# Fitting a nanobody to a carrier domain

How can one binder cover a patch of exposed hydrocarbon while also satisfying the charges around it? The site considered here, on a carrier domain-containing protein from Actinomycetes, is largely helical and mixes leucines, isoleucine and valines with acidic and basic side chains. Hiding the nonpolar groups from water is favorable, but burying a charge is costly unless it finds a partner.

Target sequence: MPDTQPTPLDLEDLRRTIAEVFCVDPGEVTDETRFVEDLGGDSLLALEVIVALEKKYTVRFAESDVRALTTLPRTYDVLADKLGAHG

Starting nanobody (VHH): QVQLQESGGGLVQAGGSLRLSCAASGNTFGIDAYGWYRQAPGKEREFVAGISRVSTRYADSVKGRFTISRDNAKNTVYLQMNSLKPEDTAVYYCAALDSRTRSLYWGQGTQVTVSS

Backbone model:
Amino acid sequence: MPDTQPTPLDLEDLRRTIAEVFCVDPGEVTDETRFVEDLGGDSLLALEVIVALEKKYTVRFAESDVRALTTLPRTYDVLADKLGAHG
Amino acid sequence: QVQLQESGGGLVQAGGSLRLSCAASGNTFGIDAYGWYRQAPGKEREFVAGISRVSTRYADSVKGRFTISRDNAKNTVYLQMNSLKPEDTAVYYCAALDSRTRSLYWGQGTQVTVSS
Repeated sequence: MPDTQPTPLDLEDLRRTIAEVFCVDPGEVTDETRFVEDLGGDSLLALEVIVALEKKYTVRFAESDVRALTTLPRTYDVLADKLGAHG
Repeated sequence: QVQLQESGGGLVQAGGSLRLSCAASGNTFGIDAYGWYRQAPGKEREFVAGISRVSTRYADSVKGRFTISRDNAKNTVYLQMNSLKPEDTAVYYCAALDSRTRSLYWGQGTQVTVSS
């Protein structure tokens, strides 16, 4: 069974989660920061972000979703859509 | 597209060793990262180890005991698990990322059971 605790979508919590994966300060994850290109990550860190977000928010990303997981705002929007937070 | 098949799981006594394999088949040209994840009954899936062309990473709970490696000619990634503990009991899943297309693939999983 997946974790039954809901994780509310919160921008600063998302920022902290991404920063933890890349081992950087949350302040380095700005709205314009590209996760792989700007934080010195590689495809392994990209994989780790995808899987960490699936776990934290109890979602599964389709391939089209994964293509959008590139910056904090775009990632927030994908999660909001998956979780129904826009509606 | 890409299929991942895990193998090498089984029952082993605490302190023992197993080597897991993850064979990738299909259009594997763009795959440049693999990860091993595990899920014990009633628990969330957790990261174990990952490998890319330039780096490897390990969960703190397995550092020094597990080693990830890859054989590019065989499109296969391995997880050598030494000094196994009952806490390592889980289904182990292989994941692969094709960064060119940004496609994520998962295997079906292989059971590892560590008995005391």

Nothing here comes from a binding experiment: every structure and outcome is computed. Numbering is sequential along each chain and follows no antibody scheme. Residues belong to the binder unless marked as the target's. Each design is compared with the baseline, the best design so far.

At the start, Asp32 and Ala33 in the first binding loop, CDR1, meet target Ser43. In CDR2, Ser52 and Ser55 hydrogen-bond to target Asp42, and Arg57 pairs with target Glu48. In CDR3, Leu97 covers target Ala46, Leu47 and Ile50, while framework Tyr37 and Trp106 rest against target Val51.

## 1. I51H and R102G

In the I51H/R102G variant, predicted recognition of the target is far better. Position 51 in CDR2 only grazes target Leu44, whether as isoleucine or histidine. In CDR3, Arg102 lies against target Val66 and Arg67, whereas glycine makes little contact. Removing a positive charge from beside another may help, as may glycine's backbone freedom, but the two changes cannot be separated here. Both enter the baseline.

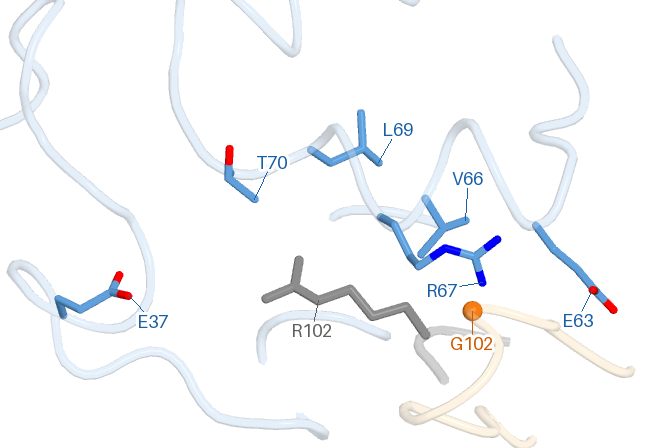
R102G near target Glu63, Val66 and Arg67, with the old side chain in gray, the new in orange and target residues in blue. Throughout, dashed lines are the polar contacts of just the one model drawn; the text follows the consensus of the predictions, so the two can differ.

## 2. S52P

Introduced into this binder, S52P is a large setback for predicted binding. Proline keeps the contact with target Leu44 but has no hydroxyl to offer target Asp42. Val54 and Ser55 also lose touch with that aspartate, suggesting that the rigid ring disturbs this whole stretch of CDR2.

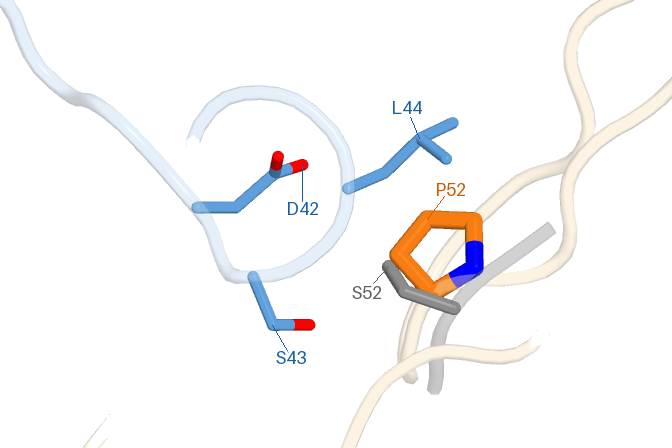
S52P beside target Asp42, Ser43 and Leu44.

## 3. L97I and S103N

With L97I and S103N, the binder's modelled hold is looser. Isoleucine branches closer to the backbone than leucine and reaches target Leu47 but no longer target Ala46 or Ile50. Further along CDR3, Ser103 hydrogen-bonds to target Glu63, while asparagine finds no lasting partner. Either loss could account for the decline.

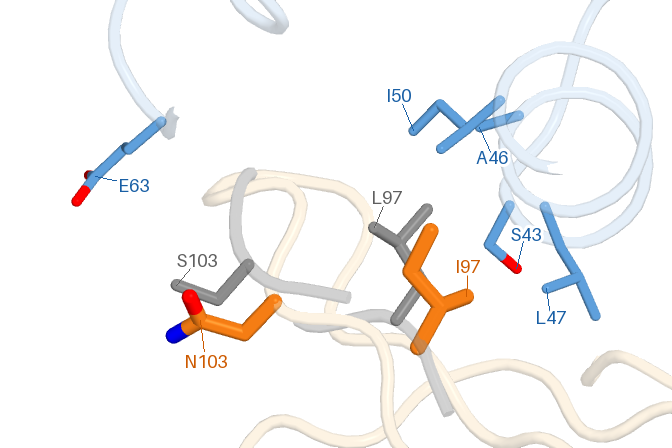
L97I and S103N with target Ala46, Leu47, Ile50 and Glu63.

## 4. R57Y and S103N

In the R57Y/S103N variant, computed recognition is far poorer. The binder cannot be placed reliably, so we can reason only from the baseline. There, Arg57 touches target Leu44 and forms a salt bridge with target Glu48, which neutral tyrosine cannot reproduce. The bond from Ser103 to target Glu63 is also at risk.

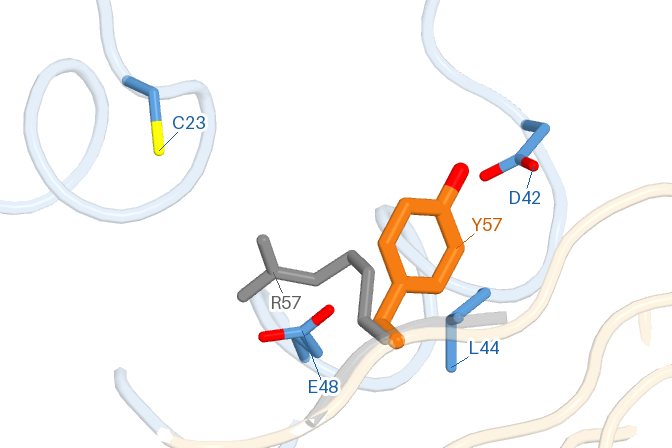
R57Y laid onto the earlier design's pose, near target Asp42, Leu44 and Glu48.

## 5. S55E and L104A

Together, S55E and L104A are expected to set binding back severely. No dependable complex emerges. Glutamate would replace a hydrogen-bond donor to target Asp42 with a like charge, so repulsion is plausible. Leu104 in CDR3 only skims target Leu47, Ile50, Val51 and Glu54, but shortening it may also matter.

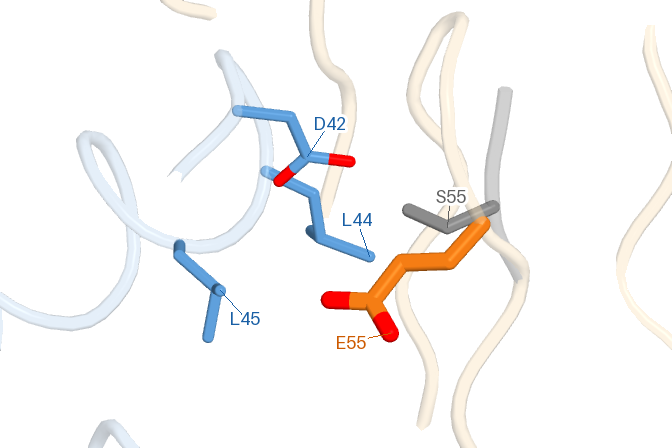
S55E superimposed on the earlier design's pose, with target Asp42, Leu44 and Leu45.

## 6. S52Y

The change is S52Y, and the predicted hold is much looser. Tyrosine spreads over target Asp42, Ser43 and Leu44 without recreating serine's hydrogen bond, and Val54 and Ser55 again disengage from the aspartate. A new salt bridge from framework Arg45 to target Glu54 does not compensate. A hydroxyl here seems useful only on a short side chain.

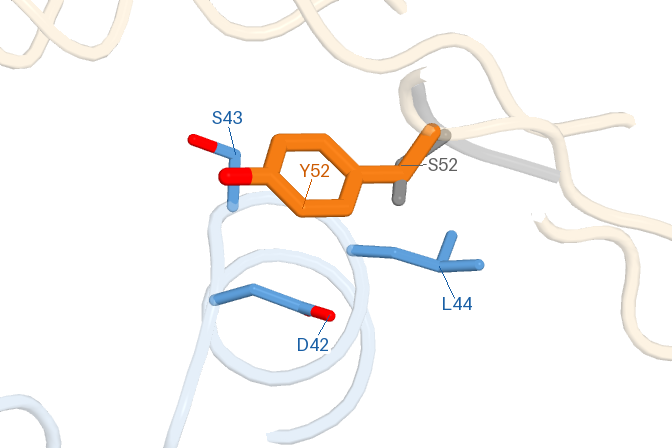
S52Y next to target Asp42, Ser43 and Leu44.

## 7. S55G

The S55G variant is predicted to recognize the target better. Glycine gives up the hydrogen bond to target Asp42 and merely brushes target Leu44. Elsewhere, Asp32 and Ser99 settle against target Ser43, while Tyr37 leaves target Leu47. The local contacts do not explain the gain, though a small shift in how the binder sits might. S55G joins the baseline.

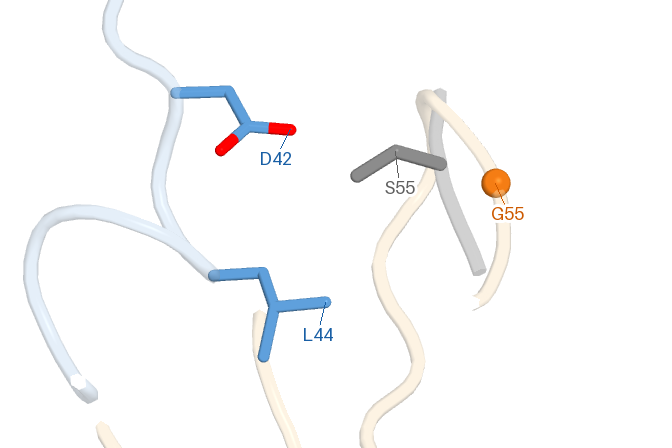
S55G with target Asp42 and Leu44.

## 8. S103F

Introducing S103F is a major setback for computed binding. Phenylalanine cannot donate serine's hydrogen bond to target Glu63 and scarcely meets that residue. The backbone hydrogen bond from Thr101 to target Arg67 also goes, as does the newly acquired packing around target Ser43. A large nonpolar ring appears ill suited to this charged edge.

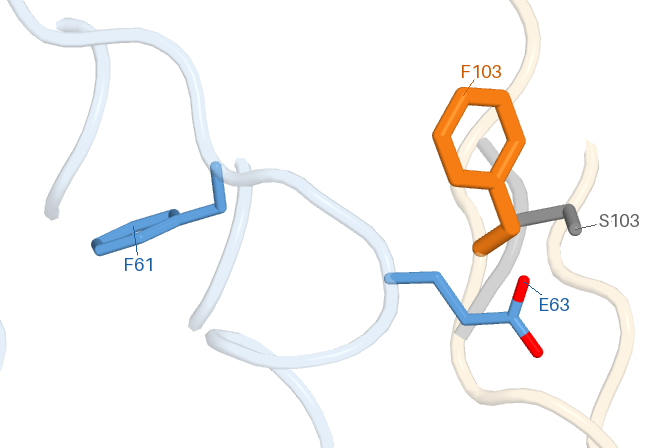
S103F near target Phe61 and Glu63.

## 9. H51E

With H51E, the modelled hold is neither tighter nor looser. Glutamate, like histidine, hardly reaches target Leu44, although neighboring Ser52 gains contact with it. A position so little involved in the interface can apparently accept quite different chemistry. The baseline keeps His51.

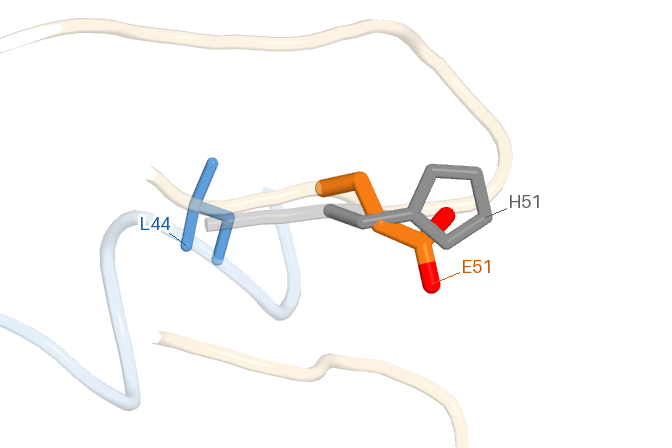
H51E beside target Leu44.

## 10. G102N and S103L

In the G102N/S103L variant, predicted recognition is much poorer. Asparagine rests on target Val66, which glycine only skims, but leucine forfeits the hydrogen bond to target Glu63. Leu97 also slips off target Ile50. The lost bond echoes S103F, although either change may contribute.

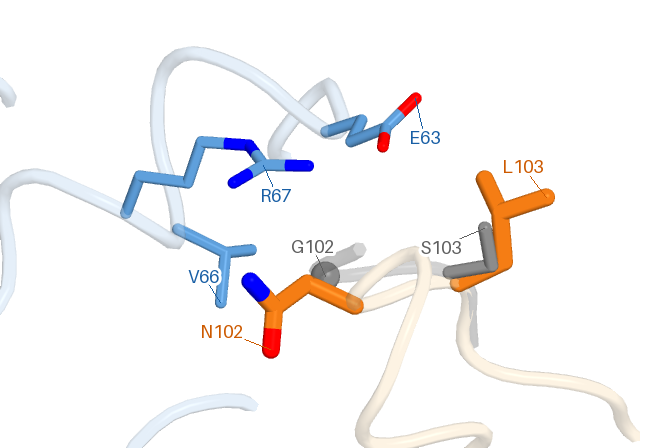
G102N and S103L with target Glu63, Val66 and Arg67.

## 11. G50E and S52I

Introduced together, G50E and S52I are a large setback for predicted binding. The arrangement of the complex becomes uncertain. Isoleucine cannot supply the hydrogen bond from position 52 to target Asp42, and glutamate adds bulk and charge where Gly50 lies just within reach of target Leu44. Either could unsettle CDR2.

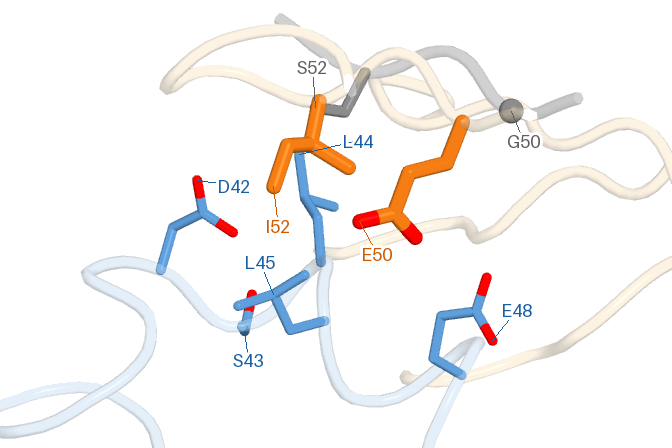
G50E and S52I with target Asp42, Leu44 and Glu48.

## 12. A33H and G102Y

The changes are A33H and G102Y, and the expected hold is far looser. There is no trustworthy structure to inspect. In the baseline, Ala33 sits against target Ser43, and Gly102 passes lightly by target Glu63, Val66 and Arg67. Both changes put rings in place of very small residues, so crowding is a reasonable guess.

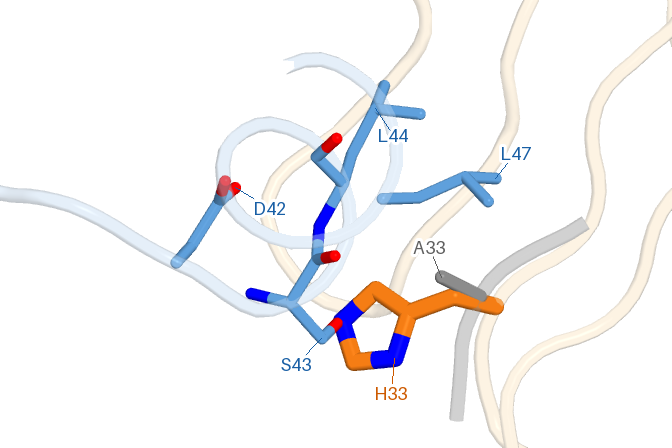
A33H laid onto the earlier design's pose, near target Ser43, Leu44 and Leu47.

## 13. Y34N and G55R

In the Y34N/G55R variant, computed recognition is better. Position 34 in CDR1 stays in only faint contact with target Leu44 and Leu47. Arg55 does much that glycine cannot: it forms a salt bridge with target Asp42, hydrogen-bonds to the backbone of target Gly40, and lies along target Leu44 and Leu45.

Arginine's hydrocarbon stem and charged tip seem well matched to an acid beside leucines. That is an attractive explanation, but Y34N may share the credit. Both changes are carried forward.

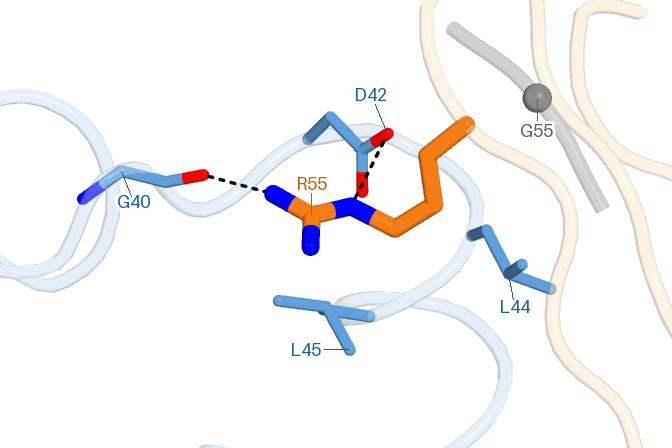
G55R among target Gly40, Asp42, Leu44 and Leu45.

## 14. A33I and R55K

In this binder, A33I with R55K is a severe setback for modelled binding. No reliable binding geometry is found. Lysine keeps the charge but lacks arginine's broad array of donors for spanning target Asp42 and Gly40. Isoleucine, meanwhile, may not fit where Ala33 meets target Ser43 and Leu47.

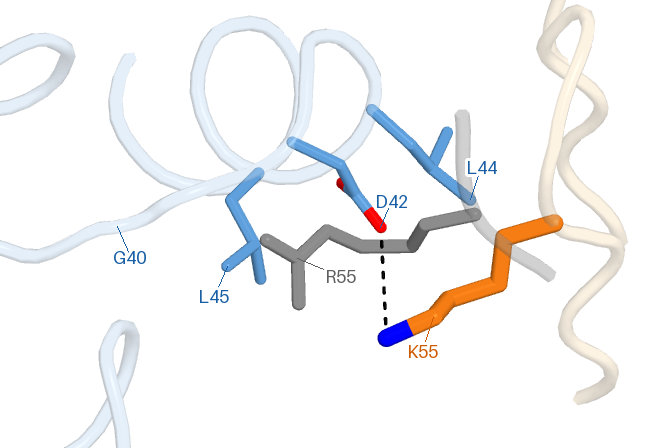
R55K with target Gly40, Asp42, Leu44 and Leu45.

## 15. R55H and G102N

With R55H and G102N, the predicted hold is much looser. Histidine hydrogen-bonds to target Asp42 but loses the salt bridge and the reach to target Gly40, Leu44 and Leu45. Asn102 presses closer than glycine to target Glu63 and Val66, while Thr101 loses its backbone bond to target Arg67. Both loops may therefore be paying a price.

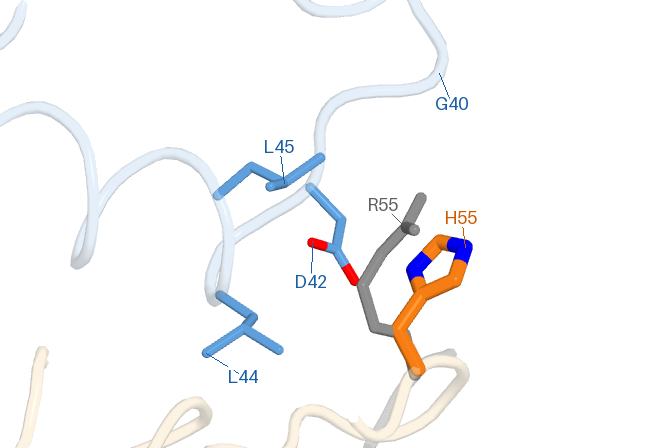
R55H near target Gly40, Asp42, Leu44 and Leu45.

## 16. R55H and L97Y

The R55H/L97Y variant shows poorer predicted recognition. Histidine again engages only target Asp42. Tyrosine retains leucine's contacts with target Ala46, Leu47 and Ile50 and extends to target Ser43 and Val66. This wider coverage may offset some loss at position 55, but without L97Y alone we cannot tell whether it helps or harms.

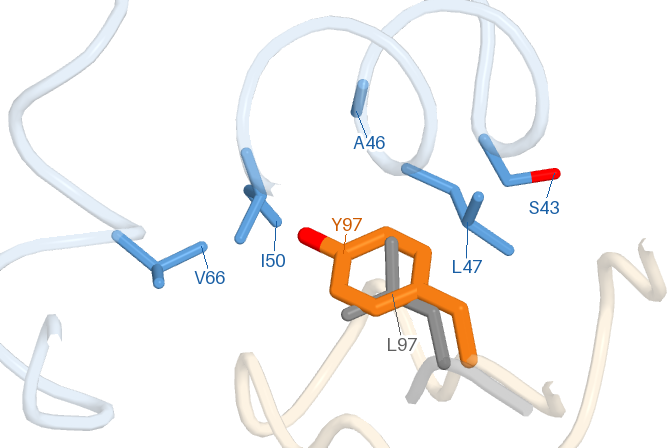
L97Y with target Ser43, Ala46, Leu47, Ile50 and Val66.

## 17. G35F and R55N

Combining G35F and R55N sets computed binding back sharply. The binder's placement is unresolved. Asparagine is neutral and probably too short to reproduce arginine's network around target Asp42. Gly35 in CDR1 only just reaches target Leu47, and a phenyl ring there could collide with either the target or the binder itself.

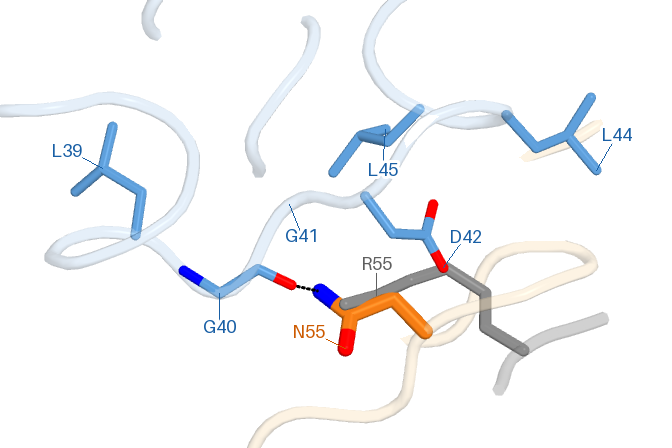
R55N beside target Gly40, Asp42, Leu44 and Leu45.

## 18. G102F

The change is G102F, and the modelled hold is looser. Unlike glycine, phenylalanine lies firmly against target Val66 and Arg67, much as the original arginine does. Further contacts appear elsewhere, although Ser99 leaves target Ser43. Contacts alone do not explain the decline. Since phenylalanine is uncharged, the preference for glycine may reflect the shape it allows CDR3 to take.

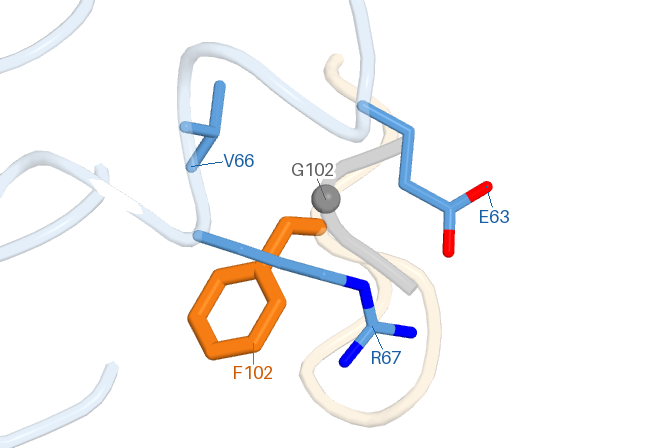
G102F next to target Glu63, Val66 and Arg67.

## 19. A95F

In the A95F variant, predicted recognition is far poorer. Ala95, at the base of CDR3, has only glancing contact with target Leu47, and the variant yields no credible complex. The ring may simply lack space: a residue that makes little contact does not necessarily have room to grow.

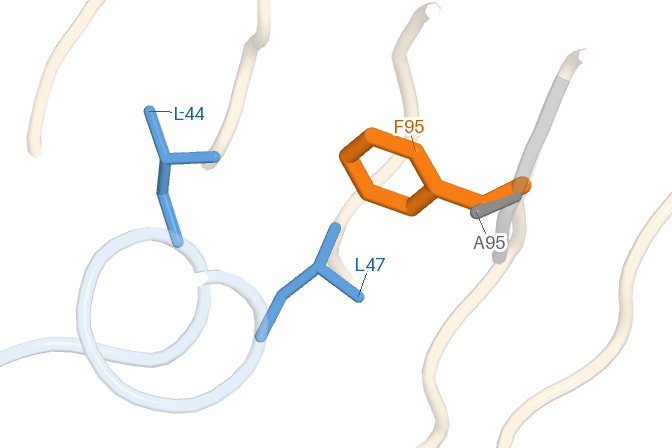
A95F superimposed on the earlier design's pose, with target Leu44 and Leu47.

## What this target wants from a binder

The best is design 13, which differs from the start by Y34N, I51H, S55R and R102G. It is predicted to bind far better than the starting nanobody, and its interface is modelled with confidence.

Final sequence: QVQLQESGGGLVQAGGSLRLSCAASGNTFGIDANGWYRQAPGKEREFVAGHSRVRTRYADSVKGRFTISRDNAKNTVYLQMNSLKPEDTAVYYCAALDSRTGSLYWGQGTQVTVSS

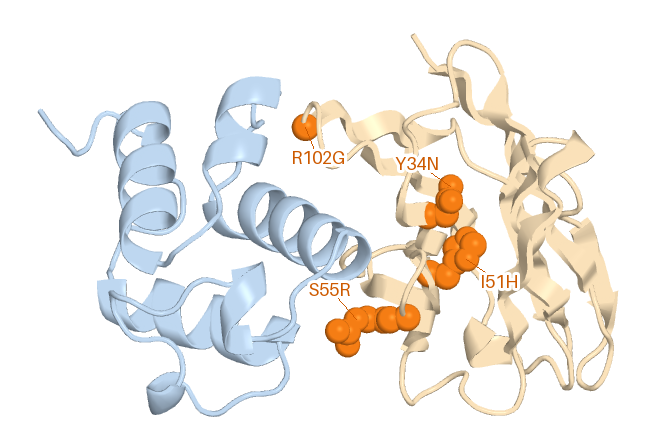
The whole final complex, with the target in pale blue, the binder in pale orange and side chains that differ from the start as orange spheres.

The predictions favor nonpolar cover for the target's helical patch, with well-placed polar partners around it. Leu97 covers target Ala46, Leu47 and Ile50, Ala33 fits against target Ser43 and Leu47, and Tyr37 and Trp106 meet target Val51.

Around target Asp42, they favor a small hydrogen-bond donor, Ser52, together with the long, positive Arg55. Arg57 answers target Glu48, and Ser103 answers target Glu63. Single changes support both serines, whereas the evidence for the arginines, Leu97 and Ala33 comes from paired changes. Backbone bonds from Asp32 to target Ser43 and from Thr101 to target Arg67, plus a salt bridge from Glu44 to target Lys55, complete the polar rim, though these positions are never varied.

Position 51 appears tolerant. Elsewhere, the predictions argue against replacing either serine with a bulky or nonpolar residue, against enlarging Gly102 or Ala95, and, more tentatively, against an acid at position 55 or added bulk at 33, 35 and 50. They favor long side chains where a matching partner is within reach, and small ones at these apparently constrained positions.